# Reading an antibody interface on an ESAT-6-like protein

A glutamate, reached by both antibody chains, sits amid the helical surface studied here. The target is an ESAT-6-like protein from Chloroflexota, possibly one domain of it, and the binder is an antibody Fv. All structures and binding effects here are predictions, not experimental findings.

Target: MTDEIRMDYGLMEDMSKTFQMSVEQLQDTLSAMQNVANELEDGALLGRGGDAFTEAIRNKLSPAISRLIEKFQELAEDVNKAMEDMRSADTSTERMY

Starting binder: VH: EVQLQQSGAELVKPGASVKLSCTASGFSITFYYMHWVKQRPEQGLEWIGRIDSDDGDIKYDPKFQGKATITADTSSNSAYLQLSSLTSEDTAVYYCSRSPLFSALNYWGQGTLVTVSA VL: DIQMTQSPSSLSASLGGKVTITCKASQDVSIYLAWYQHKPGKGPRLLIHYIDRLQPGIPSRFSGSGSGRDYSFSISNLEPEDIATYYCLQYKSGLTFGGGTKLEIK

A model of the two together, with the target as the first chain:
């Protein structure tokens, strides 16, 4: 039981780190995509094909990535909360006796 | 390439105000927190506060409430730090930095020296 | 308001050696701990975040460990370029730097 709780806690910690680092990667990707769209709109290389491309980035891909970021942030917060609850329960148990 | 370019050194008198700038390139500030950090001569680093320029949310360390005002301008991709009622305690290097949301400060500007002298 | 107590404030070591720096938080900071290198005339450089995750491009001779309130940072195989001041940062609630550790090489 205690060893299983420690193993689960370690896995939860790694999960939280993985979710947080994934959010960071997705934020970097989103920013890079917006920079590409801005550069294409500012440059002389845009035509009707370029307009469709920047519209797809801004109106389709960016919102989808933003939703994914939000879900990973929620997962990370849920894992962190569970870890905090497990630490509080362990401390309370030790103090009872 | 991610870069944060800060404005140049300032020599100012006590009681005055100063406004420092930090211009980002290679990323949009709307997707990150923009932070300001103070370092007094031969002292450690102190976090001043940060701004989320997407929704306008600003947080300050309590030590800097009333002293510092953080703003951002998304059209110029810049963050600003205004320091008011300057004293000798405000003589320091001021850094801007960015972080992903709820993350560590991962890129930093070169720092701006502010010297408050009569 | 989370306080970070960093030890030691300075240390001196030999090339090729190993040093360890510690930070103690006034309360649980979970995974939200980072380590920075700061050299005069430059902005700080992020080395490690989330306790033990190296930033891209940071050599593996830098390492971090810890949990809860007690965190450690180590540099092995010390090189001359490691002369700097090192800081921990907690970023769980607000942001608090440790007091810094000035590393000198004999």
């Amino acid at each position: 039981m205690t060893d299983e709780i420690r193993m689960d806690y370690g896995l939860m910690e790694d999960m939280s780190k993985t979710f947080q680092m994934s959010v960071e990667q997705l934020q970097d990707t989103l920013s890079a995509m917006q920079n590409v769209a801005n550069e294409l709109e500012d440059g002389a290389l845009l035509g009707r094909g370029g307009d469709a491309f920047t519209e797809a980035i801004r109106n389709k891909l960016s919102p989808a990535i933003s939703r994914l970021i939000e879900k990973f942030q929620e997962l990370a917060e849920d894992v962190n909360k569970a870890m905090e609850d497990m630490r509080s329960a362990d401390t309370s148990t030790e103090r009872m006796y | 390439e991610v870069q944060l370019q800060q404005s140049g050194a300032e020599l100012v008198k006590p009681g005055a105000s100063v406004k420092l700038s930090c211009t980002a390139s290679g990323f949009s500030i709307t997707f990150y927190y923009m932070h300001w950090v103070k370092q007094r001569p031969e002292q450690g680093l102190e976090w001043i506060g940060r701004i989320d320029s997407d929704d306008g949310d600003i947080k300050y360390d309590p030590k800097f409430q009333g002293k510092a005002t953080i703003t951002a301008d998304t059209s110029s991709n810049s963050a600003y730090l205004q320091l008011s009622s300057l004293t000798s305690e405000d003589t320091a290097v001021y850094y801007c930095s960015r972080s992903p949301l709820f993350s560590a400060l991962n890129y930093w500007g070169q720092g701006t020296l502010v010297t408050v002298s009569a | 308001d989370i306080q970070m107590t960093q030890s030691p404030s300075s240390l001196s070591a030999s090339l090729g050696g190993k040093v360890t720096i510690t930070c103690k938080a006034s309360q649980d900071v979970s995974i939200y701990l980072a380590w920075y290198q700061h050299k005069p005339g430059k902005g700080p450089r992020l080395l490690i975040h989330y306790i033990d995750r190296l930033q891209p491009g940071i050599p593996s001779r830098f390492s971090g460990s810890g949990s809860g309130r007690d965190y450690s940072f180590s540099i092995s195989n010390l090189e001359p370029e490691d002369i700097a001041t090192y800081y921990c940062l907690q970023y769980k609630s607000g942001l608090t730097f440790g007091g810094g550790t000035k590393l000198e090489i004999k």

Numbering is sequential along each chain. Binder residues are marked heavy or light; all others belong to the target. Each design is compared with the reference, the best so far.

## Design 1

Can heavy G26A with light S30I and D52E out-bind the starting reference?

Result: No, it is predicted to fall short. Heavy Gly26 had a backbone hydrogen bond to Asn35, light Ser30 grazed Asn80, and light Asp52 paired with Lys17. No reliable pose emerges to show what changes.

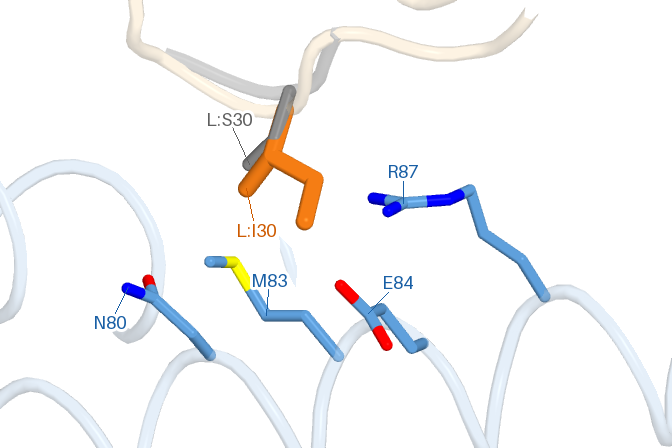
Light S30I overlaid on the earlier pose near Asn80, Glu84 and Arg87, with the old side chain gray, the new orange and target residues blue. Only one of the repeated predictions is pictured each time, with dashes for its possible hydrogen bonds; the description keeps to bonds found in a majority of the models.

## Design 2

With heavy S28Q and P100H, is binding tightened or loosened?

Result: Greatly tightened, by prediction. In CDR-H3, heavy Pro100 only rested against Glu24. Histidine packs against Glu24, Gln27 and Asp28, hydrogen-bonding to the Glu24 backbone and Asp28. Heavy Gln28 loses a backbone bond to Ser31, so histidine seems the likelier contributor. Both replacements enter the reference.

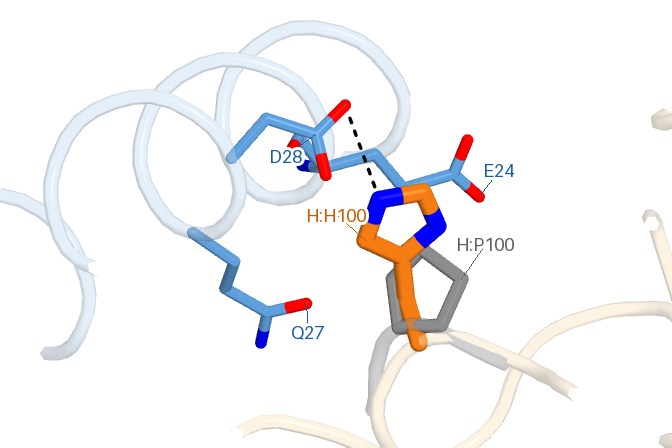
Heavy P100H beside Glu24, Gln27 and Asp28.

## Design 3

Would heavy F31M and light I31F strengthen the grip?

Result: No, the modelled grip weakens sharply. Heavy Met31 trades Gln34 for Leu30. Light Phe31 adds Glu13 to its contacts, but neighboring light residues lose packing against Lys17 and Asn80, perhaps displaced by the ring.

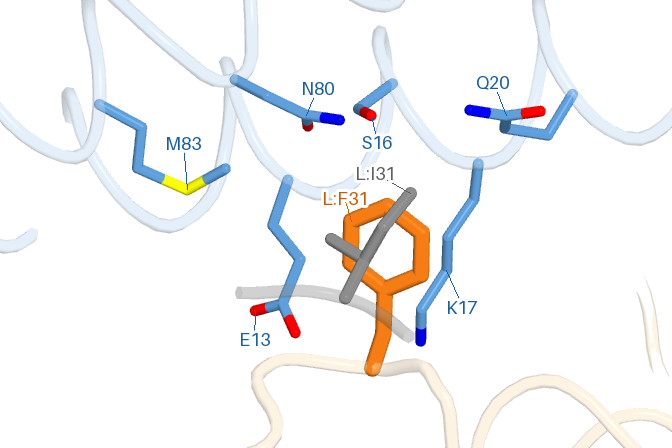
Light I31F near Glu13, Ser16 and Lys17.

## Design 4

Does the binder bind better with heavy Y32L and S103F plus light S30E?

Result: No, far worse in prediction, with no dependable pose. The heavy replacements remove hydroxyls from positions that hydrogen-bonded to Asp28 and Glu24. Light Glu30 might also repel Glu84.

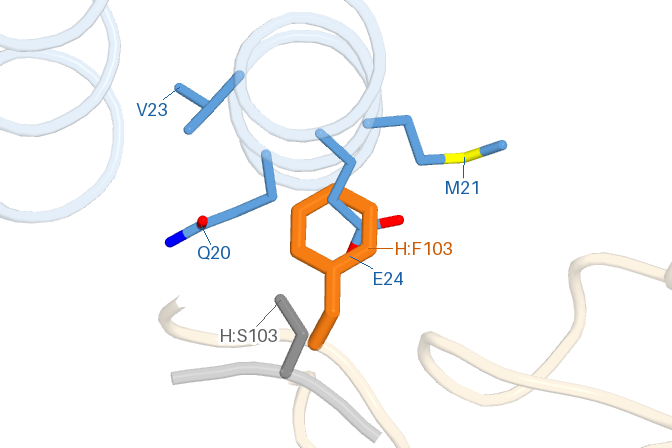
Heavy S103F overlaid on the earlier pose near Gln20 and Glu24.

## Design 5

Can heavy F31L, H100K and L101Y out-bind the reference?

Result: No, computed binding falls short. Heavy Leu31 keeps its packing and heavy Tyr101 only brushes the target. Heavy Lys100 retains just Gln27, losing both of histidine's hydrogen bonds. Positive charge apparently cannot substitute for fit beside these acids.

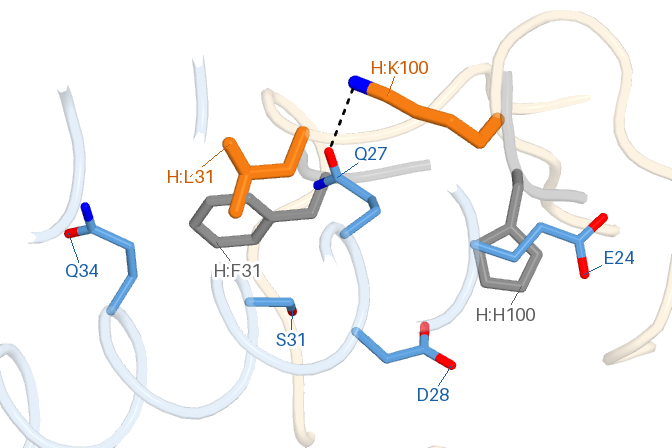
Heavy H100K and F31L near Glu24, Gln27, Asp28 and Ser31.

## Design 6

With heavy H100I and light D52T, is binding tightened or loosened?

Result: Much loosened, the model suggests, and the pose is uncertain. Isoleucine's side chain cannot hydrogen-bond to Glu24 or Asp28, and threonine lacks the charge that paired with Lys17.

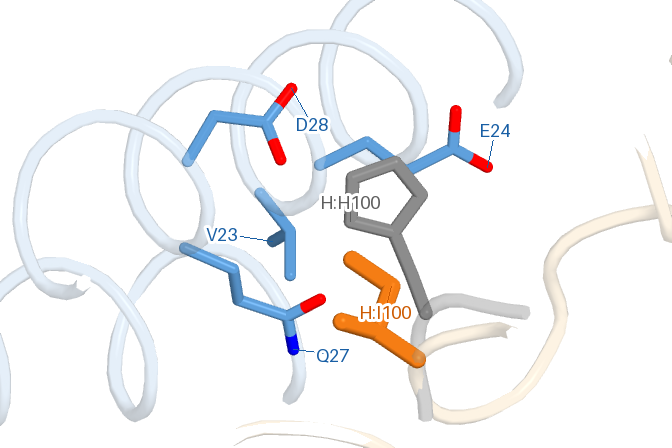
Heavy H100I overlaid on the earlier pose near Glu24, Gln27 and Asp28.

## Design 7

Would heavy D54F with light S30N and R53I strengthen the grip?

Result: Yes, predicted binding strengthens. Where serine only grazed the target, light Asn30 hydrogen-bonds to Glu84 and the Asn80 backbone. Light Ile53 still packs against Lys17 and Met21, giving up a salt bridge to Asp14 but removing a positive charge beside Lys17. Either change could help; heavy Phe54 makes no steady contact. All three are carried forward.

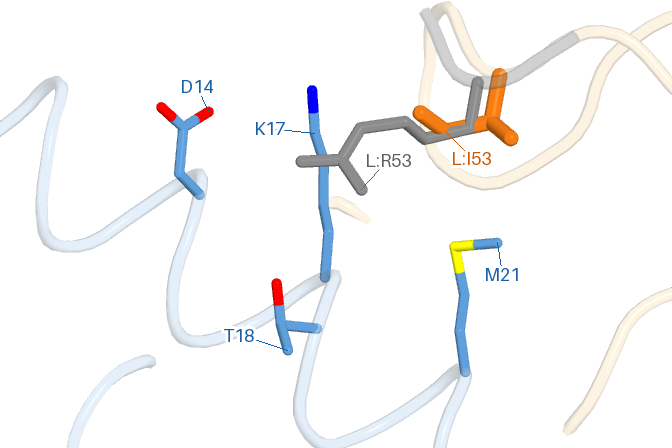
Light R53I beside Asp14, Lys17 and Met21.

## Design 8

Does the binder bind better with heavy Y32T and L101W plus light I31L?

Result: No, it is expected to bind far worse. Heavy Thr32, probably too short, loses Asp28 and Ser31. Heavy Trp101 reaches Ile69 but loses the backbone bond to Gln27, while light Leu31 trades Gln20 for Glu13.

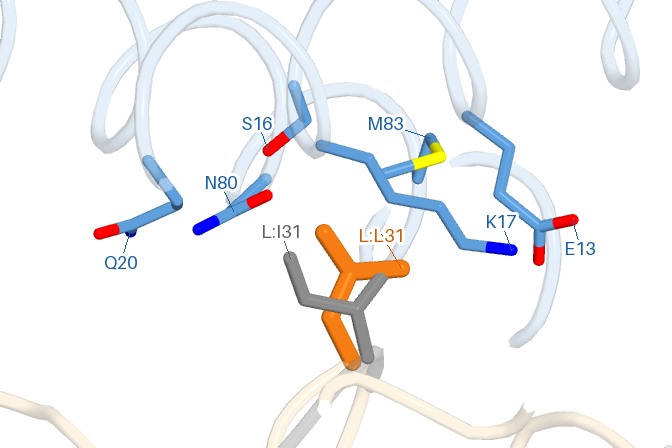
Light I31L near Glu13, Ser16, Lys17 and Gln20.

## Design 9

Can light Y50N, I51E and K92A out-bind the reference?

Result: No, it falls far short in the model, without a trustworthy pose. Light Tyr50 spanned Lys17, Gln20, Met21 and Glu24, too much for asparagine to cover. Alanine cannot keep light Lys92's salt bridge to Glu84, and light Glu51 may repel Glu13.

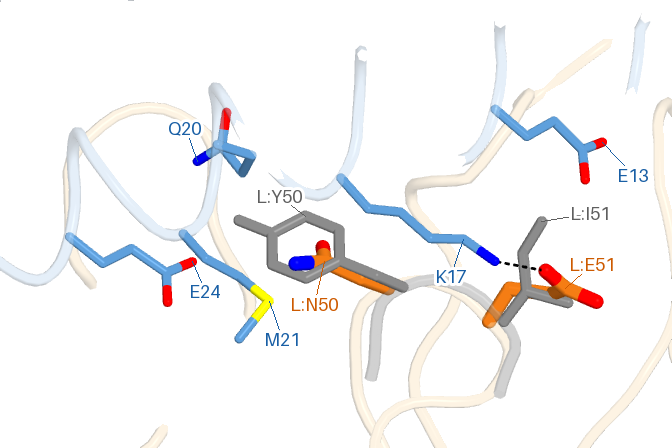
Light Y50N and I51E near Glu13, Lys17, Met21 and Glu24.

## Design 10

With heavy D52Y and L105P plus light Y91S, is binding tightened or loosened?

Result: Tightened, by the look of the prediction. None of these positions steadily touches the target before or after, so their contacts offer no explanation. Heavy Gln28 gains a backbone bond to Ser31 and packing against Ser31 and Gln34, possibly through loop adjustment. This becomes the reference.

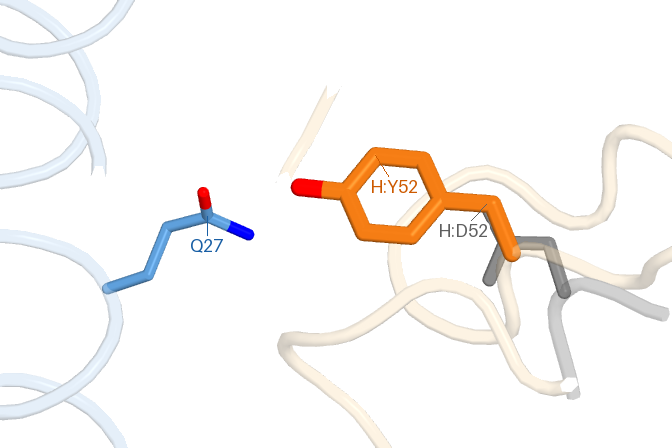
Heavy D52Y with the target's Gln27.

## Design 11

Would heavy R98G with light I31G and Y50R strengthen the grip?

Result: No, the computed grip weakens. Light Arg50 gains a salt bridge to Glu13 and hydrogen bonds to Ser16 and Gln20, but abandons Met21 and Glu24. Neither glycine holds a contact, so light Ile31's packing goes too.

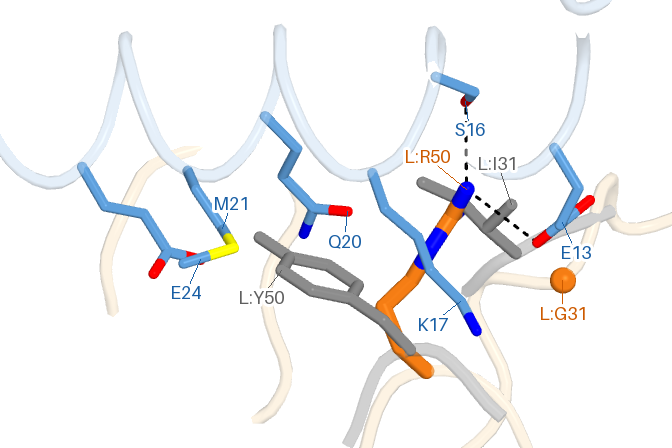
Light Y50R and I31G near Glu13, Lys17, Met21 and Glu24.

## Design 12

Does the binder bind better with light D28S, I31S and D52N?

Result: No, worse by prediction. Light Ser28 loses the Arg87 salt bridge, light Ser31 loses Ser16, and light Asn52 holds Lys17 by a hydrogen bond instead of a salt bridge. Removing the acids' repulsion with Glu84 and Glu13 apparently does not compensate.

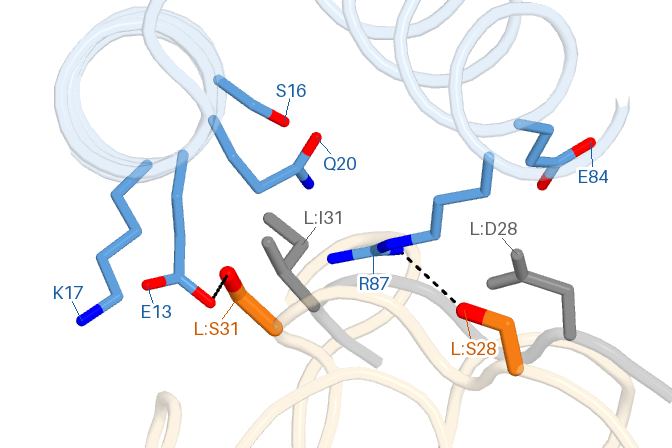
Light I31S and D28S near Ser16, Lys17, Glu84 and Arg87.

## Design 13

Can heavy Y52F and R98I with light D52A out-bind the reference?

Result: No, predicted binding falls far short. The binder docks differently, with heavy Phe52 grazing Asn80. Light Ala52 loses the Lys17 salt bridge and heavy Ile98 loses a faint Asp28 contact; those charges may have helped orient it.

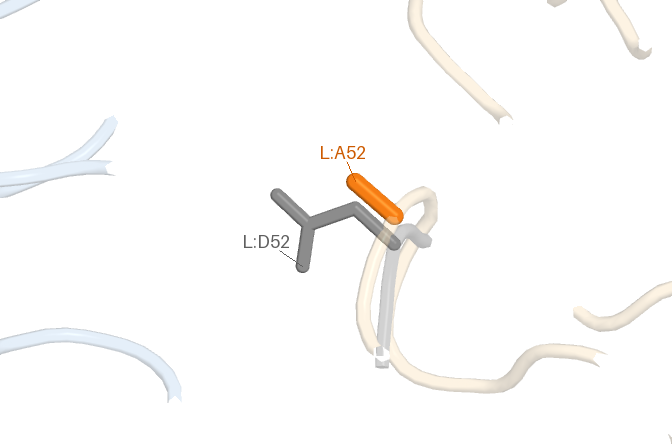
Light D52A, with the old binder overlaid on the new pose and no target residue close enough to draw.

## Design 14

With heavy H100I and L101Y plus light I31F, is binding tightened or loosened?

Result: Greatly loosened, as modelled, with no convincing pose. Histidine's polar ring is again removed, and aromatic rings may crowd the places where heavy Leu101 met Val23 and Gln27 and light Ile31 met Ser16 and Lys17.

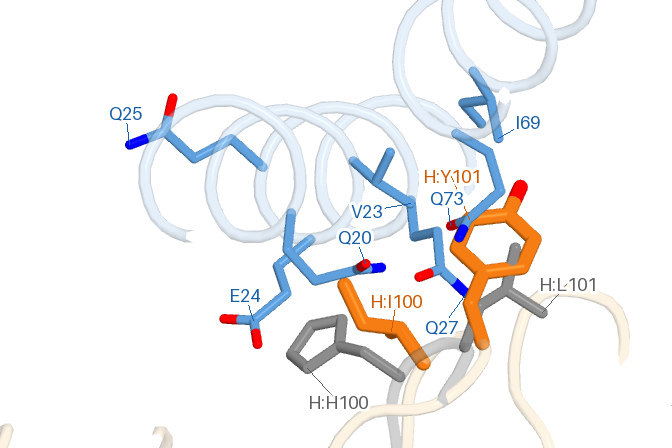
Heavy L101Y and H100I overlaid on the earlier pose near Val23, Glu24 and Gln27.

## Design 15

Would heavy F27T with light I31E and I51R strengthen the grip?

Result: No, the predicted grip weakens. Light Glu31 and Arg51 form salt bridges with Arg87 and Glu13, but sit near like charges, Glu13 and Lys17 respectively. Light Ile31's packing disappears. Heavy Thr27 still grazes Ser31, though its neighbors lose packing there.

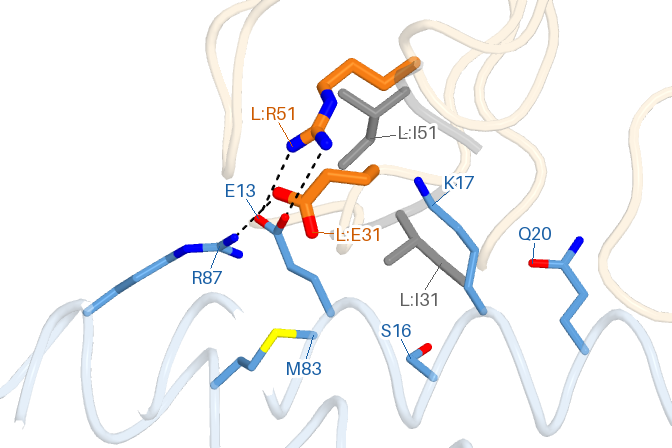
Light I31E and I51R near Glu13, Lys17 and Arg87.

## Design 16

Does the binder bind better with light Y50S, I51V and D52E?

Result: No, it is computed to bind worse. The pose changes: all three residues now meet Gln34, and light Glu52 pairs with Arg58 instead of Lys17. Losing tyrosine's broad contact plausibly unseats CDR-L2.

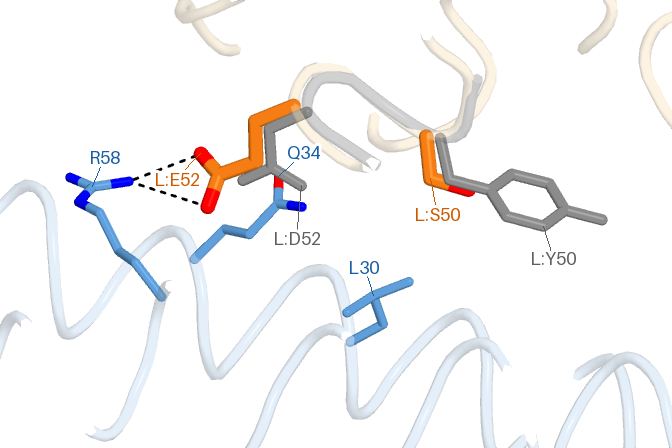
Light Y50S and D52E near Gln34 and Arg58, with the old binder overlaid on the new pose.

## What this target asks of a binder

Design 10 is the best overall, with a confidently modelled interface and far better predicted binding than the start. It carries heavy S28Q, D52Y, D54F, P100H and L105P, and light S30N, R53I and Y91S.

Final binder: VH: EVQLQQSGAELVKPGASVKLSCTASGFQITFYYMHWVKQRPEQGLEWIGRIYSFDGDIKYDPKFQGKATITADTSSNSAYLQLSSLTSEDTAVYYCSRSHLFSAPNYWGQGTLVTVSA VL: DIQMTQSPSSLSASLGGKVTITCKASQDVNIYLAWYQHKPGKGPRLLIHYIDILQPGIPSRFSGSGSGRDYSFSISNLEPEDIATYYCLQSKSGLTFGGGTKLEIK

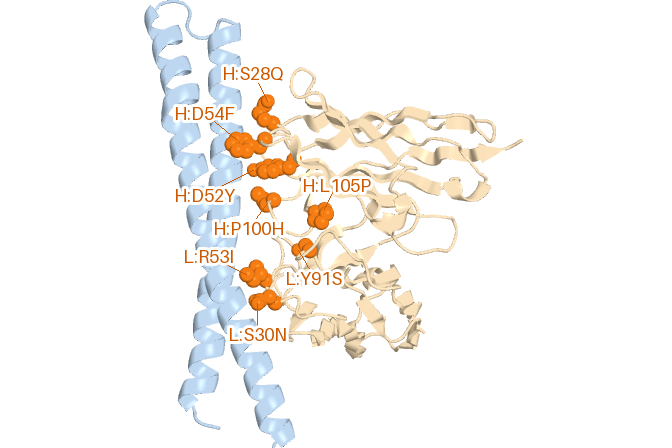
The final complex, with the target pale blue, the binder pale orange and changed side chains as orange spheres.

Replacements always came in groups, so individual roles remain inferences. Around Glu24 and Asp28, the predictions favor hydrogen-bonding side chains: heavy His100, Tyr32 and Ser103, and light Tyr50, whose ring also covers Lys17 through Met21. They favor medium aliphatic packing from heavy Leu101 and light Ile31 and Ile53, with heavy Gln28 and Phe31 against Ser31 and Gln34.

At the edges, they favor an amide at light position 30 for Asn80 and Glu84, and matched charges: light Asp52 with Lys17, light Asp28 with Arg87, and light Lys92 with Glu84. They discourage aromatic rings at heavy 101 or light 31, shrinking either of those contact tyrosines, and trading established packing for new salt bridges on this mixed-charge surface.